Biochemist: How does a nanobody grip a surface made largely of loops, rich in glycine and proline and dotted with charges? That is the problem at this site on tRNA (pseudouridine(54)-N(1))-methyltransferase.

Target: MSMILTLIWGENLQRRFAIIGHLAPSSGKLNLNDLAGGAGRMDVLVRAVNAALFVSHGIRRDTHVTLLLCGGPGPDRRIWFNGETLAGVRPDERSIAGQIKAILKRPVPPIGTFDEVTQGIFDTGGGLAETLSEWDREGVQLHVLDADGKALDSVVESERIGFLLSDHLPFTETEIQMTAELPRVSLGADWLQGHACVTIVHHGLDSR

Starting nanobody: EVQLVESGGGLVQAGGSLRLSCVASGITLGNTQTAWYRQPPGNERDWVATILQEYTMYADSVKGRFTVSRDNAKNTLYLQMNSLEPEDTATYYCWDKLEQIWGQGTLVTVSS

Modelled complex:
Amino acid sequence: MSMILTLIWGENLQRRFAIIGHLAPSSGKLNLNDLAGGAGRMDVLVRAVNAALFVSHGIRRDTHVTLLLCGGPGPDRRIWFNGETLAGVRPDERSIAGQIKAILKRPVPPIGTFDEVTQGIFDTGGGLAETLSEWDREGVQLHVLDADGKALDSVVESERIGFLLSDHLPFTETEIQMTAELPRVSLGADWLQGHACVTIVHHGLDSR
Amino acid sequence: EVQLVESGGGLVQAGGSLRLSCVASGITLGNTQTAWYRQPPGNERDWVATILQEYTMYADSVKGRFTVSRDNAKNTLYLQMNSLEPEDTATYYCWDKLEQIWGQGTLVTVSS
Repeated sequence: MSMILTLIWGENLQRRFAIIGHLAPSSGKLNLNDLAGGAGRMDVLVRAVNAALFVSHGIRRDTHVTLLLCGGPGPDRRIWFNGETLAGVRPDERSIAGQIKAILKRPVPPIGTFDEVTQGIFDTGGGLAETLSEWDREGVQLHVLDADGKALDSVVESERIGFLLSDHLPFTETEIQMTAELPRVSLGADWLQGHACVTIVHHGLDSR
Repeated sequence: EVQLVESGGGLVQAGGSLRLSCVASGITLGNTQTAWYRQPPGNERDWVATILQEYTMYADSVKGRFTVSRDNAKNTLYLQMNSLEPEDTATYYCWDKLEQIWGQGTLVTVSS
């Protein structure tokens, strides 16, 4: 075994997930006892955050999750969970949803303003267009999850690899047009729930 | 000018039904995400129902009793409210995401 390869800090790899919550509220009340029906399927988003960031023995420090909250009222909002610095959130849906609930009471920040509301959790305005522009500028190699895409094992790992997911609804025509030039990645023919997609991506990348 | 105008509110006994309308001008509802909200007296505005394309979603407190629908020929959003309860008393608003606009609201009062 070559110890030199272990010591050469080859890659500070970063995994990013962006998840569109089409009907999830961007402001206002969030009822923690009704994330599925009363909150535009916020439960889908929360489960995906949990699957992306938490393992049995801690937090994936290489992983970032951005929720794109598109349900209103008011302008679109993004909540960014930075696994590199995240602390103080329990690995359960109610704790994660509680953080989101507190954020939704605040005014939506201006686009380009990233407010750290708790350690490792950021609040900002904007939606998919802003995320695409920002992540392109940051060198994120973004892939769209799509049943008709290439197999995950054909995806080349990069310093900053990203995945765009929908919630329980398909991507809209506008979202498809906005992402038309991005590579598509398939996890199989079946429509999987977002947290399952995240788990499969992590497993596929971890197994390399 | 883009406008949303709600109508159909009024006084109704518990167990009764009402249908609210939201007529849009200056925008085509069939291409936008639109929703119903309500504001009970002395309380915050609460989400009720959303329609996006063919997909609908409801708050748990109204699921099974309320139905959101859209008539593209009339450019009108509807909220059919059945089995009304006193807790449904509120001013009801429609909201459009594309233009970020609200209607002026229509008052529904459910008496016991």

Structural biologist: Glycine exposes backbone to hydrogen bonds and close packing, proline offers a nonpolar ring, and charges need partners or water. All the structures and binding effects here are computed, not measured. Numbering runs sequentially along each chain, without an antibody scheme. Each step changes the template, meaning the best design so far.

Biochemist: Tell me what Y58W, in the binder's CDR2, does to affinity.

Structural biologist: It leaves predicted affinity about the same. Tyr58 only grazes the target's Gly37, and the larger tryptophan does no more. The template stays.

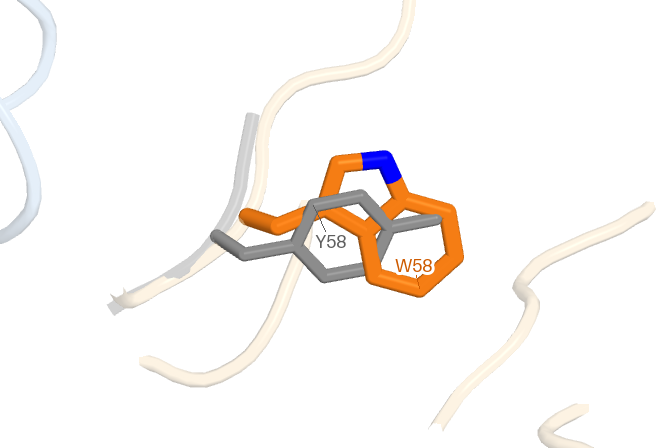
Y58W, with the old side chain gray and the new one orange; target residues, blue in these close-ups, are too distant to appear here. Each close-up shows one of several predicted models, with close polar atoms joined by dashes; the text follows the consensus of the predictions, so the two can differ.

Biochemist: Do L52K and A59R together, both in CDR2, compromise binding?

Structural biologist: Yes, the prediction is worse. Leu52 rests against the target's His22 and Leu23, whereas lysine merely brushes Thr172. Arg59 gains a salt bridge to the target's Asp34, but the binder's Tyr55 loses Pro170 and its Trp95 loses Gly71. Lost packing may outweigh the new bridge, though neither change can be blamed alone.

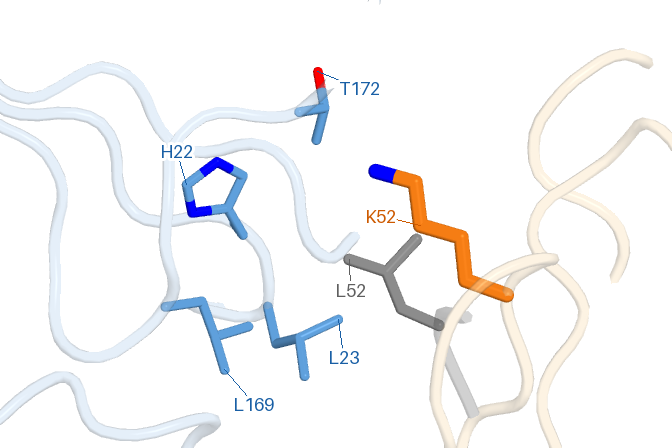
L52K with target residues His22, Leu23, Leu169 and Thr172.

Biochemist: Does K97V, in CDR3, reduce affinity?

Structural biologist: Yes, predicted affinity drops sharply, and the model finds no reliable pose. Lys97 packs against the target's Cys70, hydrogen-bonds to its backbone and forms a salt bridge with Asp76. Valine is short and nonpolar, so it can supply neither polar interaction.

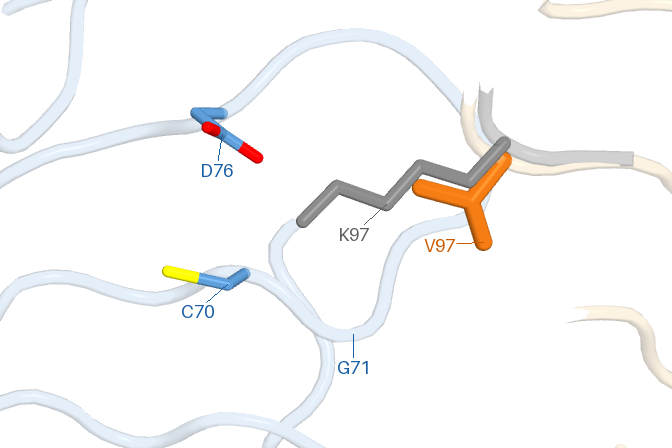
K97V laid onto the template's pose, with target residues Cys70, Gly71 and Asp76.

Biochemist: Would you expect Y55Q, in CDR2, to help the binder engage?

Structural biologist: No, it should hinder engagement. Tyr55 lies against the target's Leu169 and Pro170, while glutamine keeps only Leu169. An aromatic face probably covers the proline ring better than a slender amide can.

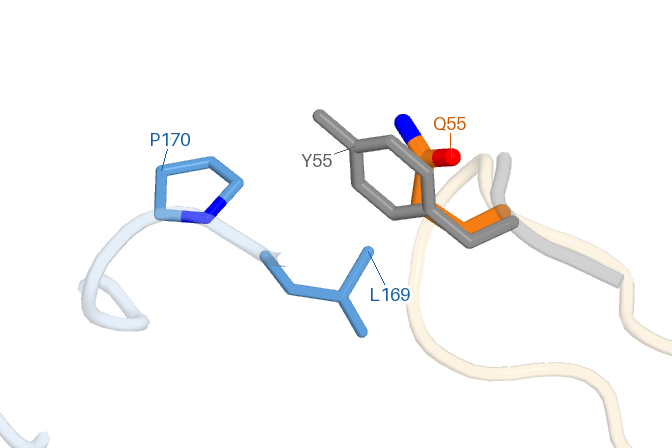
Y55Q with target residues Leu169 and Pro170.

Biochemist: Does the CDR3 variant W95S bind more tightly than the template?

Structural biologist: No, far less tightly by prediction, with no convincing pose. Trp95 spreads across the target's Gly71, Gly72 and Pro73. Glycines let a flat ring approach the backbone closely, and serine presumably leaves that surface uncovered.

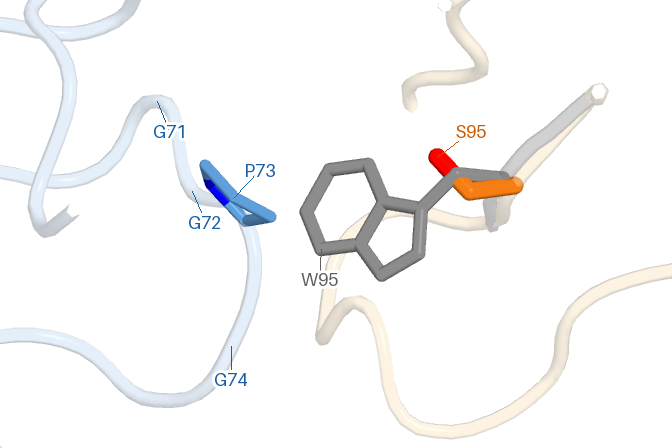
W95S laid onto the template's pose, with target residues Gly71, Gly72, Pro73 and Gly74.

Biochemist: Determine whether binding rises after K97Y.

Structural biologist: No, computed binding falls steeply, and the placement becomes uncertain. Tyrosine can donate a hydrogen bond, but it brings a rigid ring and no positive charge for the target's Asp76.

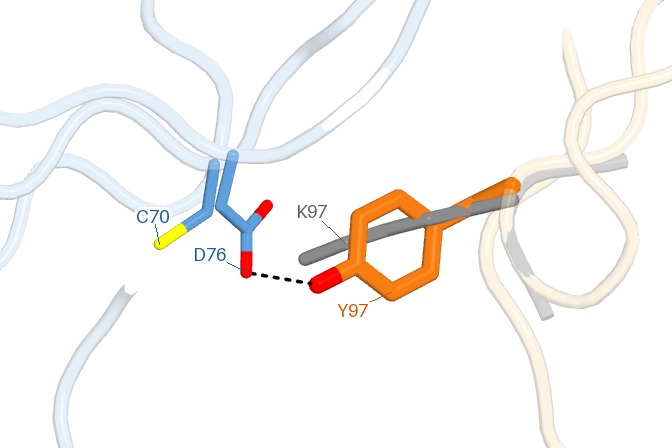
K97Y with target residues Cys70 and Asp76.

Biochemist: What does Y58G do to affinity?

Structural biologist: Essentially nothing, in the prediction. Glycine skims the target's Gly37 just as tyrosine does, suggesting that the ring contributes little. We keep the template.

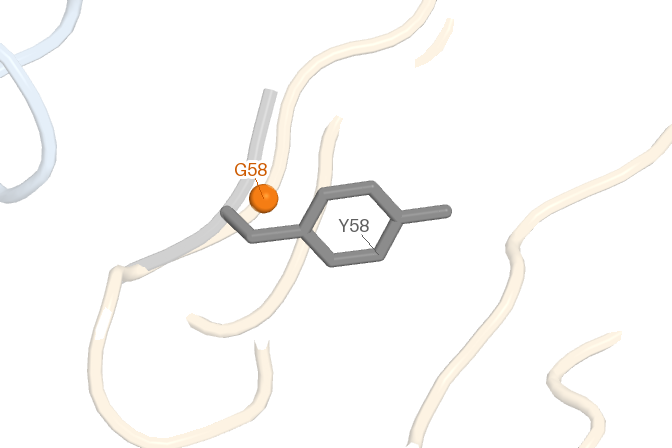
Y58G, with no target residue near enough to draw.

Biochemist: Does T50M, in CDR2, compromise binding?

Structural biologist: Yes, modelled binding is weaker. Both side chains pack against the target's Leu23, and the binder's Trp47 even gains contact with Gly37. The contacts don't explain the loss, though methionine may be too bulky here.

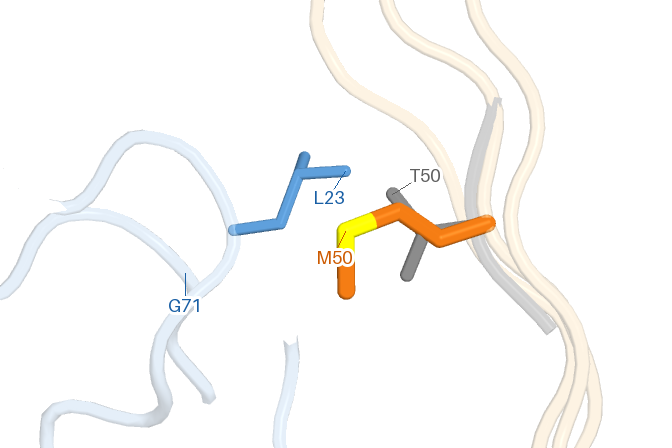
T50M with target residues Leu23 and Gly71.

Biochemist: Does K97Q reduce affinity?

Structural biologist: Yes, predicted affinity decreases greatly, and no pose is trustworthy. Glutamine is flexible and polar, but shorter than lysine and neutral. Polarity alone seems insufficient beside the target's Cys70 and Asp76.

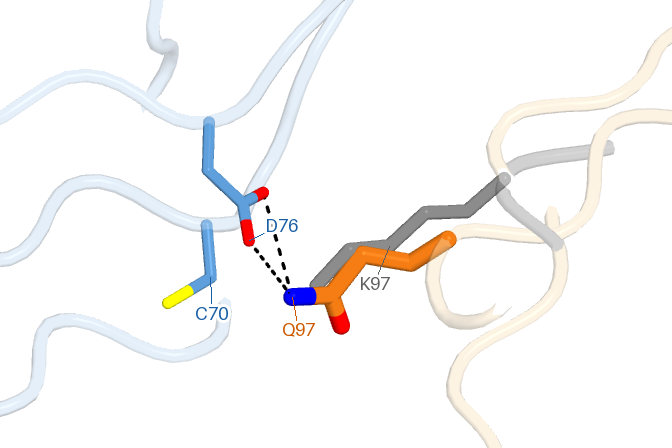
K97Q with target residues Cys70 and Asp76.

Biochemist: Would you expect A59H to help?

Structural biologist: No, predicted engagement is about the same. Ala59 hardly reaches the target's Gly37 and Gly38, while histidine hydrogen-bonds to Asp34 and packs against Gly38. The new bond may only replace bonds to water, and the change isn't kept.

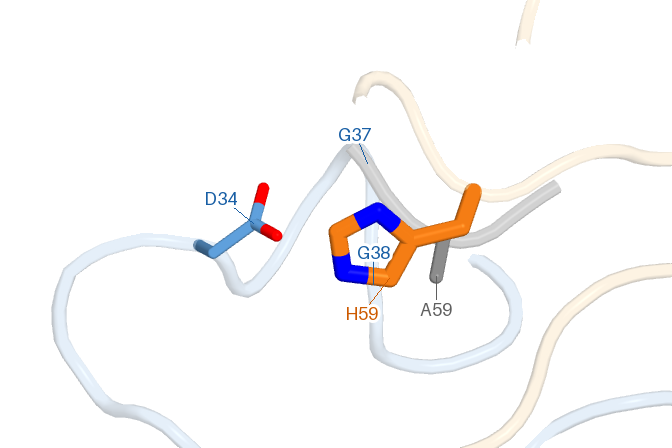
A59H with target residues Asp34, Gly37 and Gly38.

Biochemist: Does the CDR2 variant M57E bind more tightly than the template?

Structural biologist: Yes, more tightly in the model, so it becomes the template. Met57 packs against the target's Leu23, Gly40 and Arg41, while glutamate retains only Leu23. A negative charge near Arg41 could be favorable, but no salt bridge appears, and the contacts leave the gain unexplained.

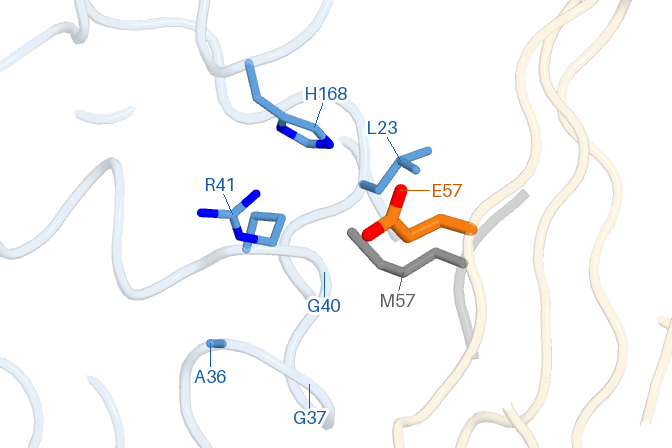
M57E with target residues including Leu23, Gly40, Arg41 and His168.

Biochemist: Determine whether binding rises after W95N with K97I.

Structural biologist: No, predicted binding falls a long way, without a dependable pose. The pair removes both the ring covering the target's Gly71 to Pro73 and the amine linking Cys70 and Asp76. This step can't separate their effects.

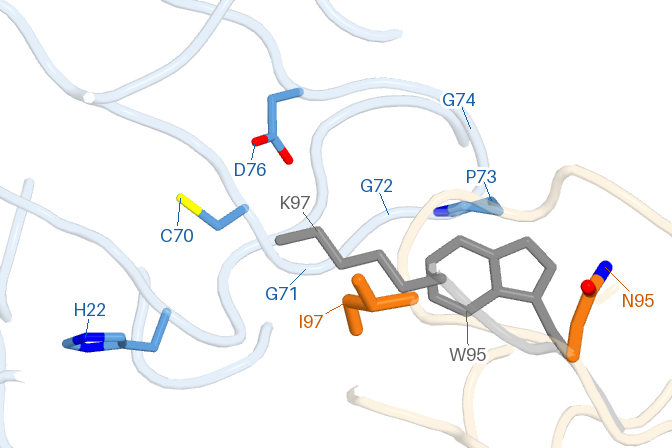
W95N and K97I laid onto the template's pose, with target residues including Cys70, Gly71, Gly72, Pro73 and Asp76.

Biochemist: Tell me what Y55R with K97S does to affinity.

Structural biologist: It lowers computed affinity drastically, leaving no credible pose. The aromatic cover on the target's Leu169 and Pro170 goes, along with the salt bridge to Asp76. Losing Lys97 could be enough, so we learn little about arginine at 55.

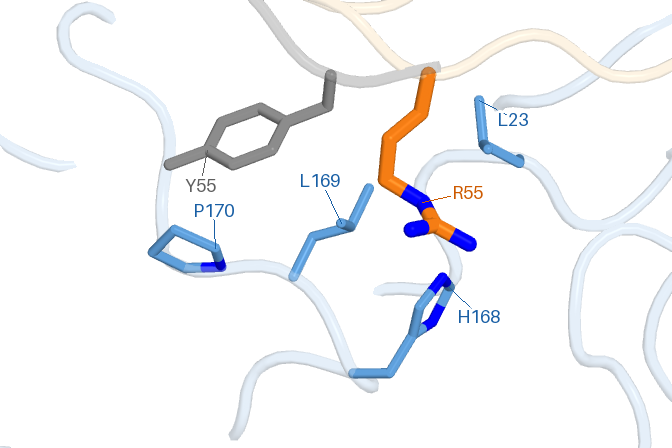
Y55R with target residues Leu23, His168, Leu169 and Pro170.

Biochemist: Does T34S, in CDR1, compromise binding?

Structural biologist: No, it roughly matches the template in the prediction. Neither threonine nor serine makes steady contact with the target, so the lost methyl group probably matters little. Thr34 stays.

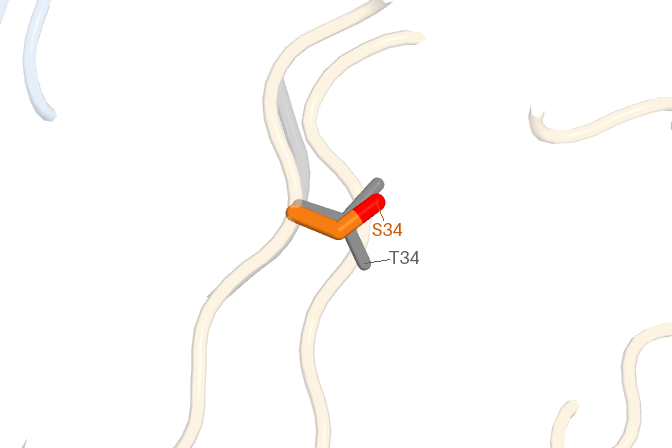
T34S, with no target residue within drawing range.

Biochemist: Do Q33P in CDR1 and E99A in CDR3 together reduce affinity?

Structural biologist: No, predicted affinity holds steady. Gln33 hydrogen-bonds to the backbone of the target's Gly71, and proline trades that for packing against Leu23. Position 99 has no lasting contact either way. The pair isn't carried forward.

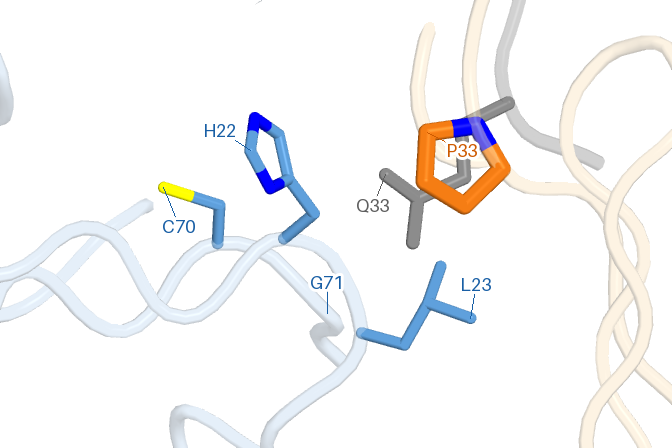
Q33P with target residues His22, Leu23, Cys70 and Gly71.

Biochemist: Would you expect K97W to help the binder engage?

Structural biologist: No, it should hinder engagement severely, and the model can't settle on a pose. Tryptophan offers ample surface but no charge for the target's Asp76. Like the other replacements, it suggests that lysine's reach and charge matter together.

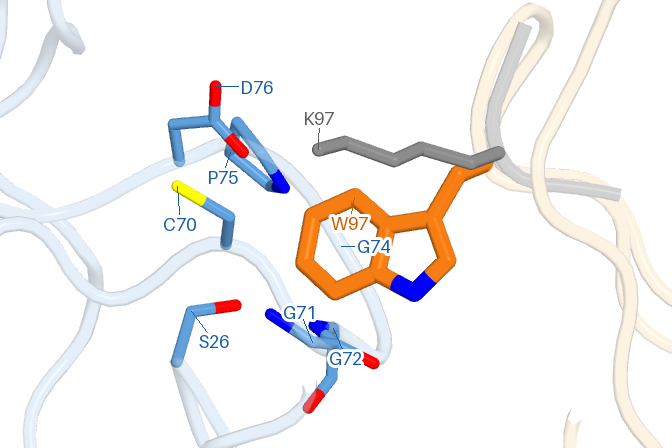
K97W laid onto the template's pose, with target residues including Cys70, Gly71 and Asp76.

Biochemist: Does the variant with T50S and Y58M bind more tightly?

Structural biologist: Yes, it is predicted to, and both changes enter the template. Ser50 still packs against the target's Leu23, and Met58 still only grazes Gly37. Elsewhere, the binder's Gln33 gains packing on Leu23 and its Glu57 on His168. A smaller residue at 50 may let neighbors settle closer, but neither change is tested alone.

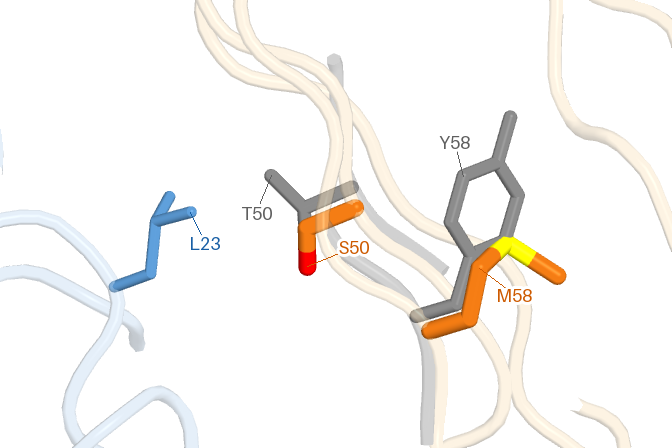
T50S and Y58M with target residue Leu23.

Biochemist: Determine whether binding rises after E99A alone.

Structural biologist: Yes, computed binding rises, and the change is kept. Neither glutamate nor alanine touches the target consistently, so contacts give no explanation. Removing a negative charge might act indirectly. The earlier pairing with Q33P, on a different template, shows no gain, so context may matter.

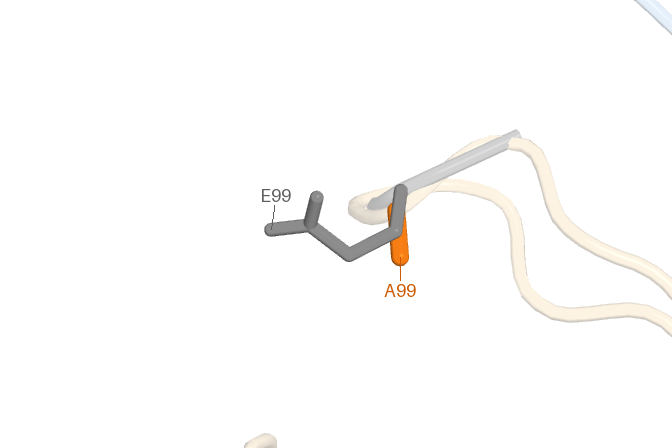
E99A, with no target residue close enough to show.

Biochemist: Which design comes out best overall?

Structural biologist: The one carrying T50S, M57E, Y58M and E99A. Its predicted binding is far better than the starting design's, and its interface is modelled with confidence.

Final nanobody: EVQLVESGGGLVQAGGSLRLSCVASGITLGNTQTAWYRQPPGNERDWVASILQEYTEMADSVKGRFTVSRDNAKNTLYLQMNSLEPEDTATYYCWDKLAQIWGQGTLVTVSS

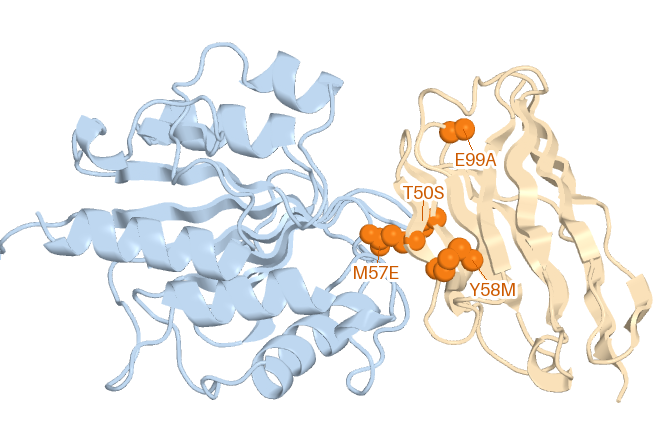
The final complex, with the target pale blue, the binder pale orange and the side chains that differ from the start as orange spheres.

Biochemist: So what does this target want from a binder?

Structural biologist: The predictions favor, above all, keeping the binder's Lys97 and Trp95 against the target loop from Cys70 to Asp76. The long, positive lysine joins backbone to carboxylate, and the broad tryptophan covers the glycines and Pro73. The binder's Tyr37 and Trp102 also lie against that proline, while its Gln33 and Gln100 hydrogen-bond to the loop's backbone, though those roles are less well tested.

In CDR2, they favor an aromatic ring at 55 for the target's Leu169 and Pro170, a small side chain at 50 beside Leu23, and probably leucine at 52 against His22 and Leu23. Glutamate suits 57, and in the final model it hydrogen-bonds to the target's His168 and the backbone of Gly40. Alanine is preferred at 99 in this background, while 34, 58 and 59 tolerate the single changes tried.

Avoid neutral replacements for Lys97, trading the rings at 55 or 95 for smaller polar groups, and added bulk at 50. Don't assume, either, that an extra hydrogen bond or salt bridge will improve predicted binding, especially when existing packing is lost along the way.